# Substitutions in a nanobody against bacterial malate dehydrogenase

The target is a bacterial malate dehydrogenase, possibly a single domain of it.

Target sequence: MAKKKQKSVELKNQNITFSLENRDFEVIRFYPSKMTLDVMIFEDNIKQGIQEFPFAHLPRNIKKLVNPN

Starting nanobody (VHH), numbered sequentially along the chain: QWQLVESGGGLVQAGGSLRLSCTASGFTISSYVVGWYRQTAGNEREWVAFIDRDGDTYYADSVKGRFTISRDNAKNTVYLQMNSLKPEDTAVYYCATPVRRSSLSYRFEIYWGQGTPVTVSS

Co-folded model of the target and the binder:
Amino acid sequence: MAKKKQKSVELKNQNITFSLENRDFEVIRFYPSKMTLDVMIFEDNIKQGIQEFPFAHLPRNIKKLVNPN
Amino acid sequence: QWQLVESGGGLVQAGGSLRLSCTASGFTISSYVVGWYRQTAGNEREWVAFIDRDGDTYYADSVKGRFTISRDNAKNTVYLQMNSLKPEDTAVYYCATPVRRSSLSYRFEIYWGQGTPVTVSS
């Protein structure tokens, strides 16, 4: 097996954000082998923590930003 | 209770084709994202493809152009058409749906099928 397998794509510097159910999310990184992300959750602009989030549940426009192809 | 049941796996020669099926019970498959993952012994499950609620399809680079995911809402079933199979496609294939439970935590659970083994021989 090749040793250059990429485990994550760092996306924090892309400023990708979205809102669901009155909370805000910032995309931190994407794991293509699992199709999950780490997202920071904000409530009232207060960081709540990083949580695993399935790519499949992203809004459509956000899916295109995270995985353009 | 919610179940996902895979079928269609088997032994096939390299260059051949298989169609996997994933039939849902206890829920309407079109209301959820459904994907395929695969696993070889000693390794983590790796994502292969998914179809979202809008009908958009996504594929891992290793299968693009060879595999096609589709959904038949009348049969409550998602398919994975696997063409031009290679020995490296040998794995147990699982269908899965990541579902957020009615919880304020935004945590999700993945409902997995039992798996259907695929062996591609040279």

All structures and binding outcomes described here are computed predictions rather than measurements.

## 1. Asp56→Tyr + Pro98→Gly

The starting binder has no reliable placement on the target, so neither Asp56 in CDR2 nor Pro98 in CDR3 has assignable contacts. Replacing both is computed to be unfavorable. The variant also lacks a reliable placement, leaving the result unexplained.

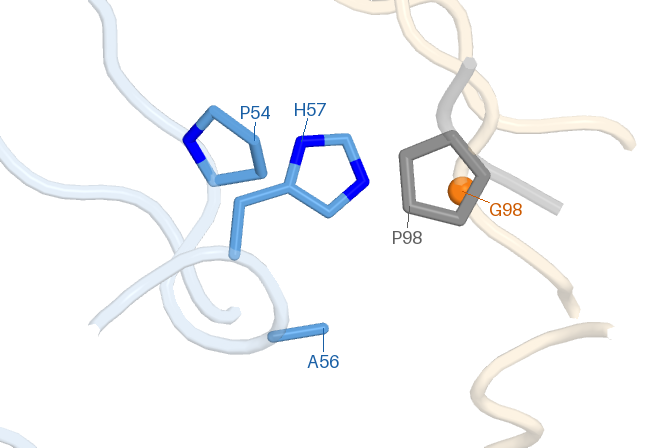
Pro98→Gly, with the old side chain in gray, the new residue in orange, and target Pro54, Ala56 and His57 in blue. Throughout, dashed lines are the polar contacts of just the one model drawn; the text counts only contacts that most of the models share.

## 2. Arg100→Asn

Arg100 in CDR3 likewise has no defined partner. With asparagine, the model finds binding about as likely as before, and the starting design remains the baseline. Asn100 hydrogen-bonds to target Glu21, evidently without net benefit.

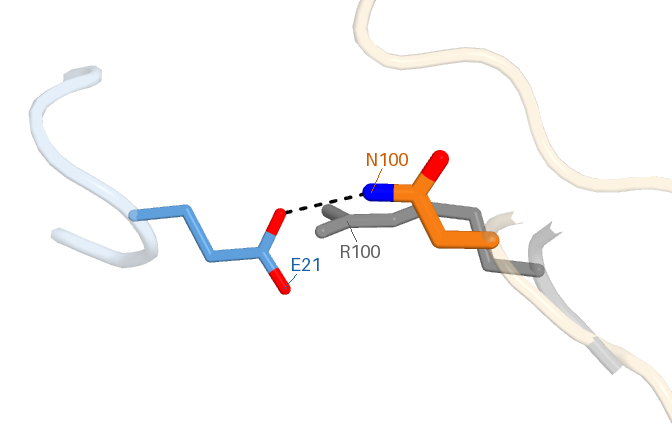
Arg100→Asn beside target Glu21.

## 3. Tyr106→Phe

This substitution removes the hydroxyl from Tyr106, another CDR3 residue without established contacts. It is computed to be favorable and enters the baseline. The binder now adopts a defined position, with Phe106 against target Leu20, Glu21, Arg23, Phe25 and Phe53 and a backbone hydrogen bond to target Gln51. This patch of hydrophobic residues and aliphatic stems of charged ones probably suits a wholly nonpolar ring.

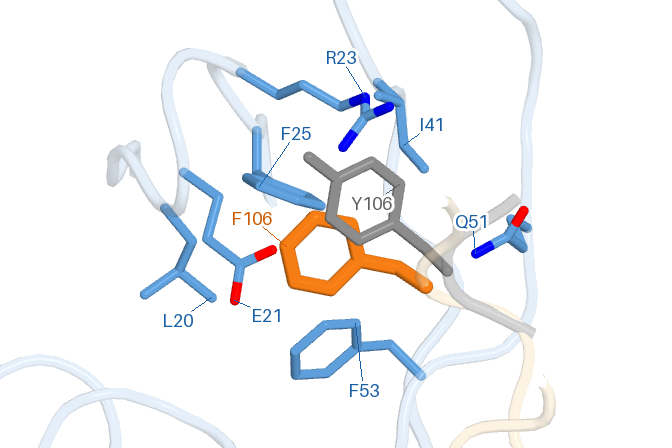
Tyr106→Phe among target Leu20, Glu21, Arg23, Phe25 and Phe53.

## 4. Arg53→Gln + Arg100→Asn

In the new baseline, Arg53 of CDR2 grazes target His57, while Arg100 forms a salt bridge with target Glu21. The double variant is less likely to bind, by the model. It loses its reliable placement, perhaps partly for want of the salt bridge, although the two effects cannot be separated.

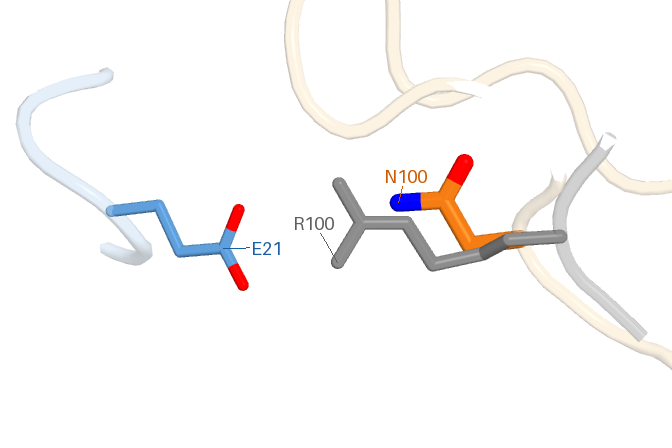
Arg100→Asn with target Glu21.

## 5. Leu104→Ile

Leu104 in CDR3 makes a backbone hydrogen bond to target Arg23. Isoleucine is computed to be neutral and is not adopted. The bond persists, as is reasonable for a contact made by the main chain.

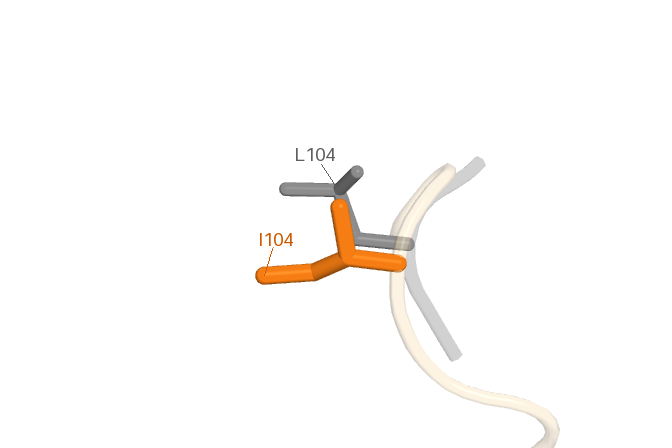
Leu104→Ile, with no target residue near enough to be drawn.

## 6. Val33→Ser + Phe108→Leu

Val33 in CDR1 rests on target Ala56 and His57, and Phe108 in CDR3 lies against target Phe53, Pro54 and His57. The model makes this variant far less likely to bind. No dependable binding position remains. Both substitutions reduce nonpolar surface around target His57, a plausible cause, but either could dominate.

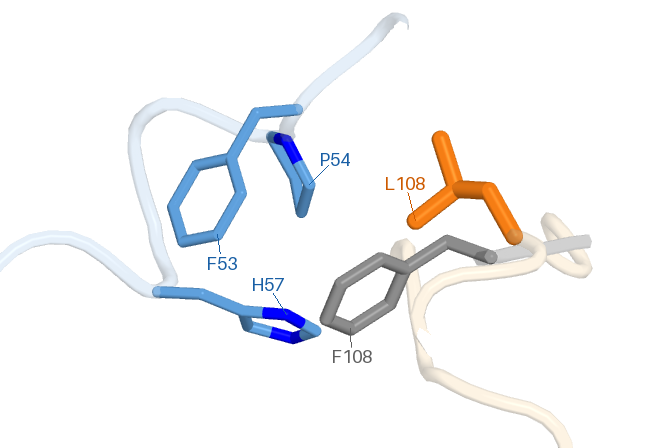
Phe108→Leu near target Phe53, Pro54 and His57.

## 7. Asp52→Ser

Asp52 in CDR2 forms a salt bridge with target Lys63. Serine here is computed to be unfavorable. The binder's placement becomes uncertain, suggesting that a neutral hydroxyl cannot stand in for the carboxylate opposite this lysine.

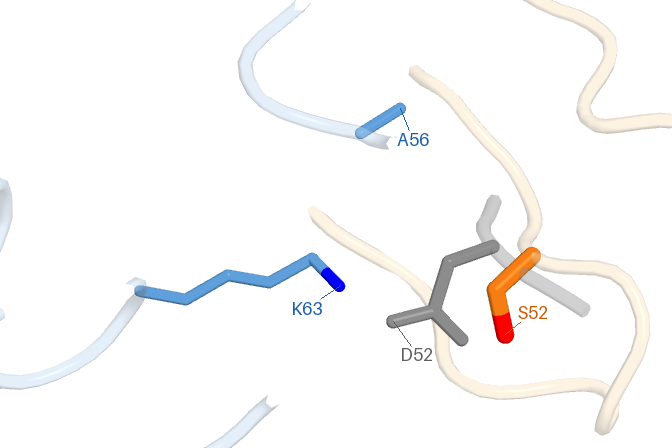
Asp52→Ser near target Ala56 and Lys63.

## 8. Phe106→Arg

Binder Phe106 occupies the patch around target Leu20, Phe25 and Phe53. Arginine makes binding far less likely, by the model. The complex is no longer well defined, probably because a positive charge is ill suited to a nonpolar site bordered by target Arg23.

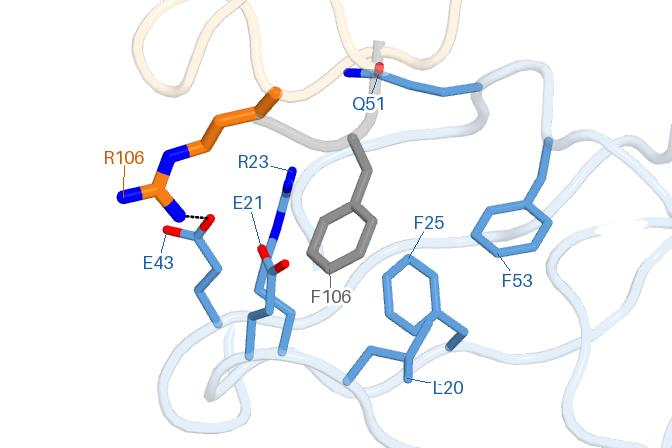
Phe106→Arg among target Leu20, Glu21, Arg23, Phe25 and Phe53.

## 9. Tyr58→Lys + Glu109→Asp

Tyr58 in CDR2 lies against target Phe55 and Lys63, whereas Glu109 in CDR3 has no persistent target contact. The pair is computed to be strongly favorable, and both substitutions join the baseline. Lys58 contacts target Met35, Phe55 and Asn67 and hydrogen-bonds to the backbone of target Asn69; Asp109 still has no regular partner. The new link to the target's C-terminal end is a plausible explanation, though this trial isolates neither substitution.

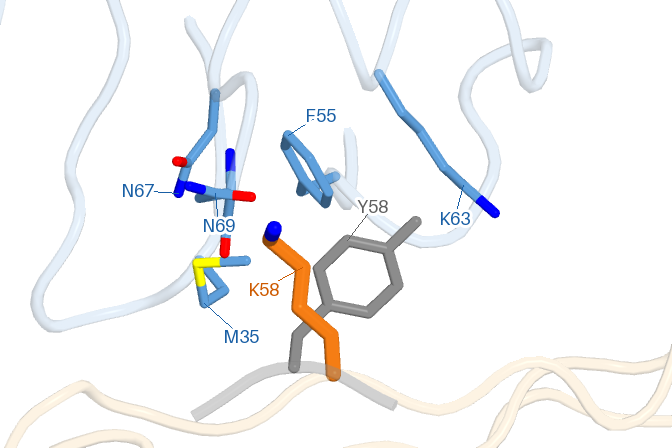
Tyr58→Lys with target Met35, Phe55, Lys63, Asn67 and Asn69.

## 10. Arg107→Thr

Arg107 in CDR3 leans on target Gln51. Threonine leaves the modelled likelihood of binding essentially unchanged, so arginine stays. Thr107 hydrogen-bonds to the same glutamine, apparently trading one contact for another of similar worth.

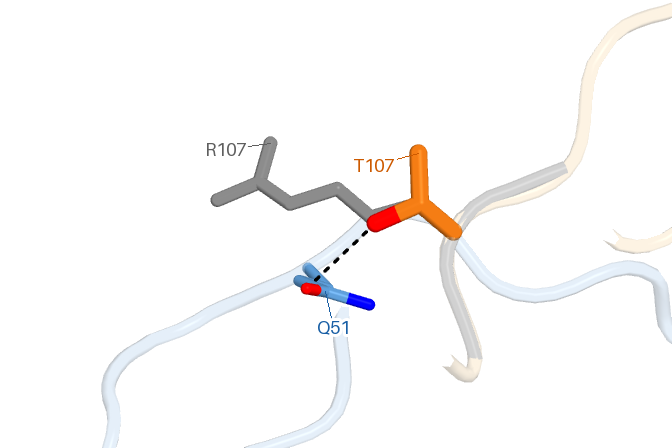
Arg107→Thr beside target Gln51.

## 11. Lys58→Phe

Binder Lys58 extends across target Met35, Phe55 and Asn67 to the backbone of Asn69. By the model, the phenylalanine variant is less likely to bind. Its ring touches target Phe55 and Lys63, as tyrosine did, and the hydrogen bond disappears. Since Asp109 is unchanged, the lysine seems to matter in its own right, probably through its flexible reach and terminal amine.

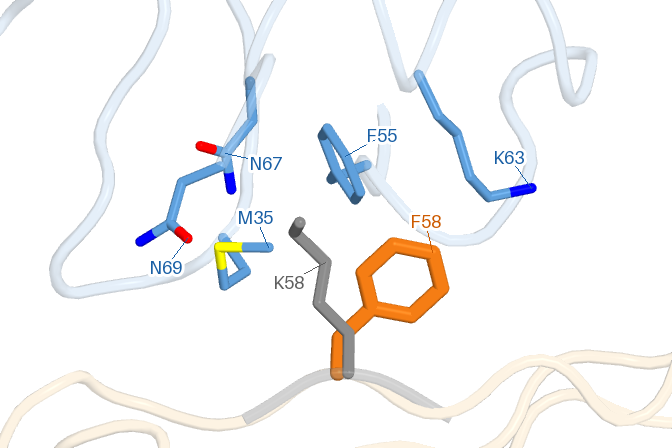
Lys58→Phe with target Met35, Phe55, Lys63, Asn67 and Asn69.

## 12. Arg53→Ser

Binder Arg53 makes only glancing contact with target His57. Shortening it to serine is computed to be strongly unfavorable. Ser53 has no lasting target contact, binder Val33 loses target His57, and framework Trp47 gains target Lys34. The arginine's slight contact does not explain so large an effect, but the shifts elsewhere suggest that it helps seat the binder.

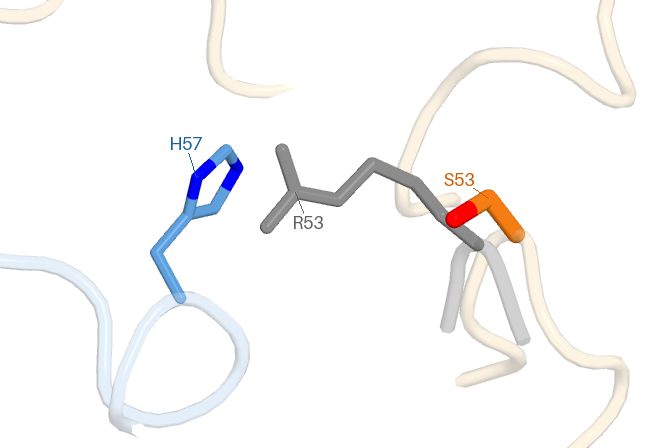
Arg53→Ser near target His57.

## 13. Ile110→Tyr

Ile110 in CDR3 does not consistently touch the target. With tyrosine the design is more likely to bind, by the model, and becomes the baseline. Tyr110 brushes target Thr36 and Pro54, while binder Trp47 gains target Lys34 and binder Phe50 loses target Met35. The larger side chain may extend the interface edge, although such light contacts leave the reason uncertain.

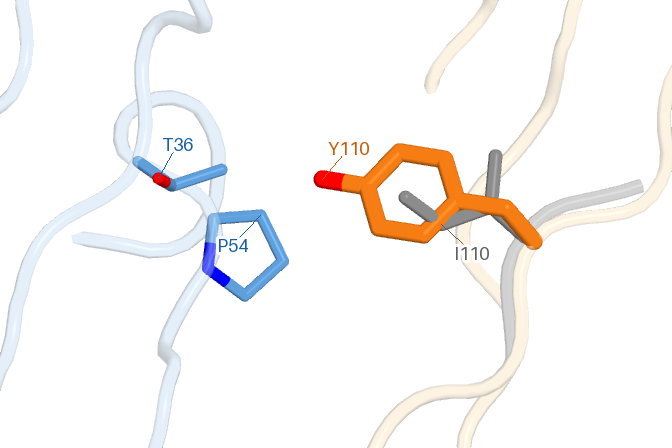
Ile110→Tyr near target Thr36 and Pro54.

## 14. Pro98→Gln + Phe106→Tyr

Binder Pro98 sits against target Pro54, and binder Phe106 now against target Leu20, Glu21, Arg23 and Phe25. Together the substitutions are computed to be highly unfavorable. Gln98 hydrogen-bonds to target His57, and Tyr106 to target Glu21 and the Leu20 backbone. Tyr106 also picks up target Phe53, which binder Phe108 loses. The added hydrogen bonds apparently fail to offset the altered packing, with each substitution's share unresolved.

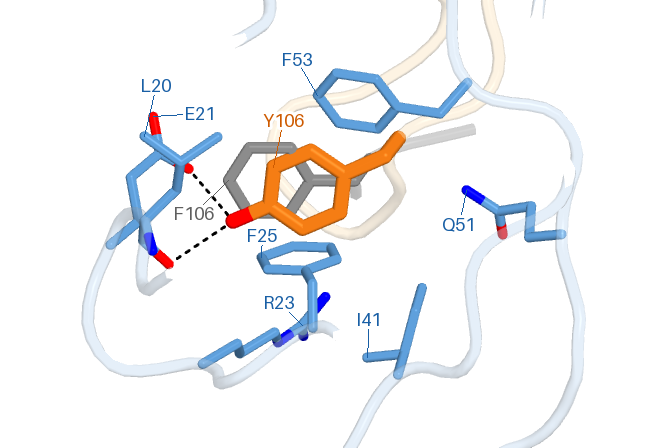
Phe106→Tyr among target Leu20, Glu21, Arg23, Phe25 and Phe53.

## 15. Phe106→Leu

Leucine replaces the binder ring that covers target Leu20, Glu21, Arg23 and Phe25. Binding becomes much less likely, by the model. Leu106 keeps the same partners, while binder Lys58 loses target Asn67 and binder Tyr110 settles onto target Thr36. The local contacts do not explain the drop; a broad, flat ring may simply fill the site better.

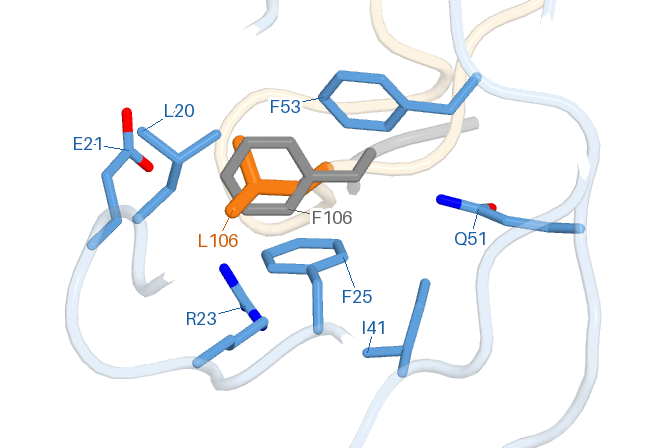
Phe106→Leu among target Leu20, Glu21, Arg23, Phe25 and Gln51.

## 16. Pro98→Tyr

Binder Pro98, which touches target Pro54, is now replaced alone. Tyrosine is computed to be strongly unfavorable. It meets the same target proline, so the cost may lie in its bulk or in losing proline's restraint on the CDR3 backbone.

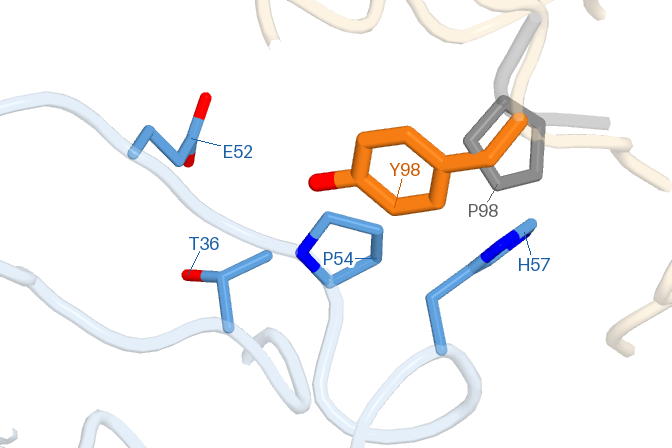
Pro98→Tyr near target Thr36, Glu52, Pro54 and His57.

## 17. Phe106→Tyr

This trial adds only a hydroxyl to binder Phe106, on the patch formed by target Leu20, Glu21, Arg23 and Phe25. The model finds the variant less likely to bind. Tyr106 retains those contacts and hydrogen-bonds to Glu21, which perhaps does not repay the cost of desolvating the hydroxyl. The milder loss than in trial 14 suggests that Pro98→Gln adds its own penalty there.

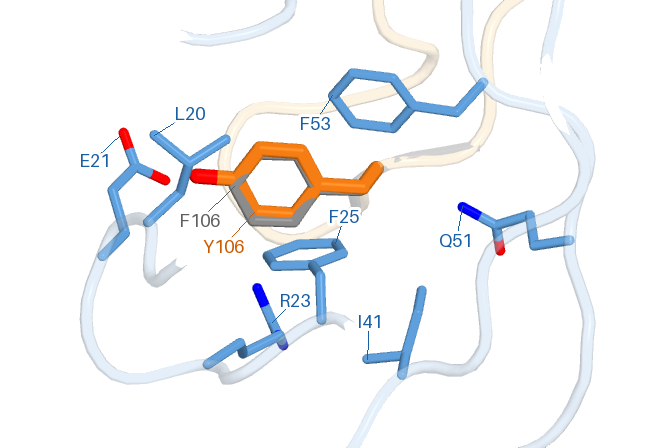
Phe106→Tyr with target Leu20, Glu21, Arg23, Phe25 and Gln51.

## 18. Phe50→Trp

Phe50 in CDR2 rests on the target's helical residues Phe55 and Ala56. Enlarging it to tryptophan is computed to be highly unfavorable. Trp50 additionally reaches target Met35, but binder Lys58 loses both its contact with target Asn67 and its hydrogen bond to target Asn69. The bulkier ring probably displaces the lysine.

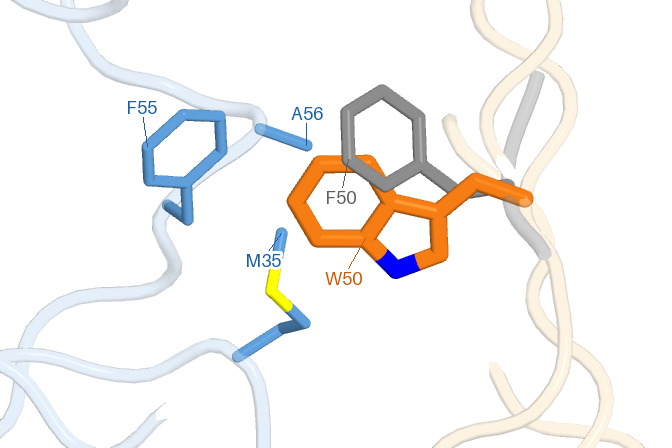
Phe50→Trp beside target Met35, Phe55 and Ala56.

## The resulting design and the target's preferences

The best design is the baseline from trial 13, carrying Tyr58→Lys + Tyr106→Phe + Glu109→Asp + Ile110→Tyr. By the model, it is far more likely to bind than the starting nanobody, and its interface is predicted with confidence.

Final sequence: QWQLVESGGGLVQAGGSLRLSCTASGFTISSYVVGWYRQTAGNEREWVAFIDRDGDTKYADSVKGRFTISRDNAKNTVYLQMNSLKPEDTAVYYCATPVRRSSLSFRFDYYWGQGTPVTVSS

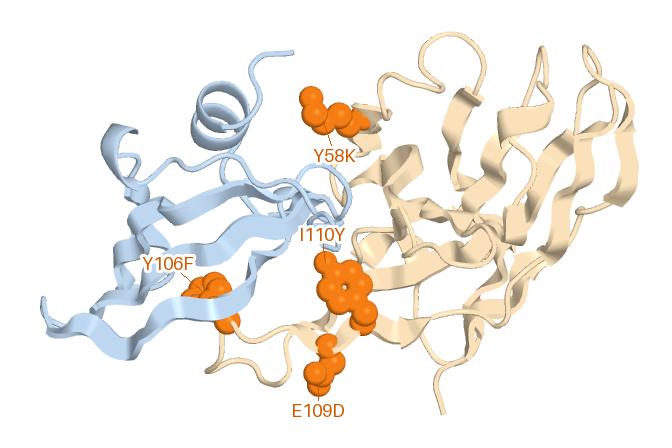
The final complex, with the target in pale blue, the binder in pale orange, and side chains that differ from the start as orange spheres.

The predictions favor a binder that covers two largely nonpolar patches. The one around target Leu20 and Phe25 prefers phenylalanine at binder position 106 over tyrosine, leucine or arginine. The other, from target Phe53 to His57, is met by binder Val33, Phe50, Pro98 and Phe108, although Val33 and Phe108 are tested only together. Framework Trp47, never varied, adds contacts with target Ser33 to Met35.

Around these patches, the model favors charged binder residues with specific partners: Asp52 opposite target Lys63, Lys58 reaching the backbone of target Asn69, and Arg53, which hydrogen-bonds to target His57 in the final complex. Binder Arg100 pairs with target Glu21, though its individual value is uncertain. Tyrosine is preferred to isoleucine at binder position 110, while positions 104 and 107 tolerate the substitutions tried.

The predictions argue against adding polarity at binder position 106, enlarging Phe50, replacing Pro98, or shortening Asp52 or Arg53 to serine. They favor preserving the existing fit over gaining a hydrogen bond or contact at its expense.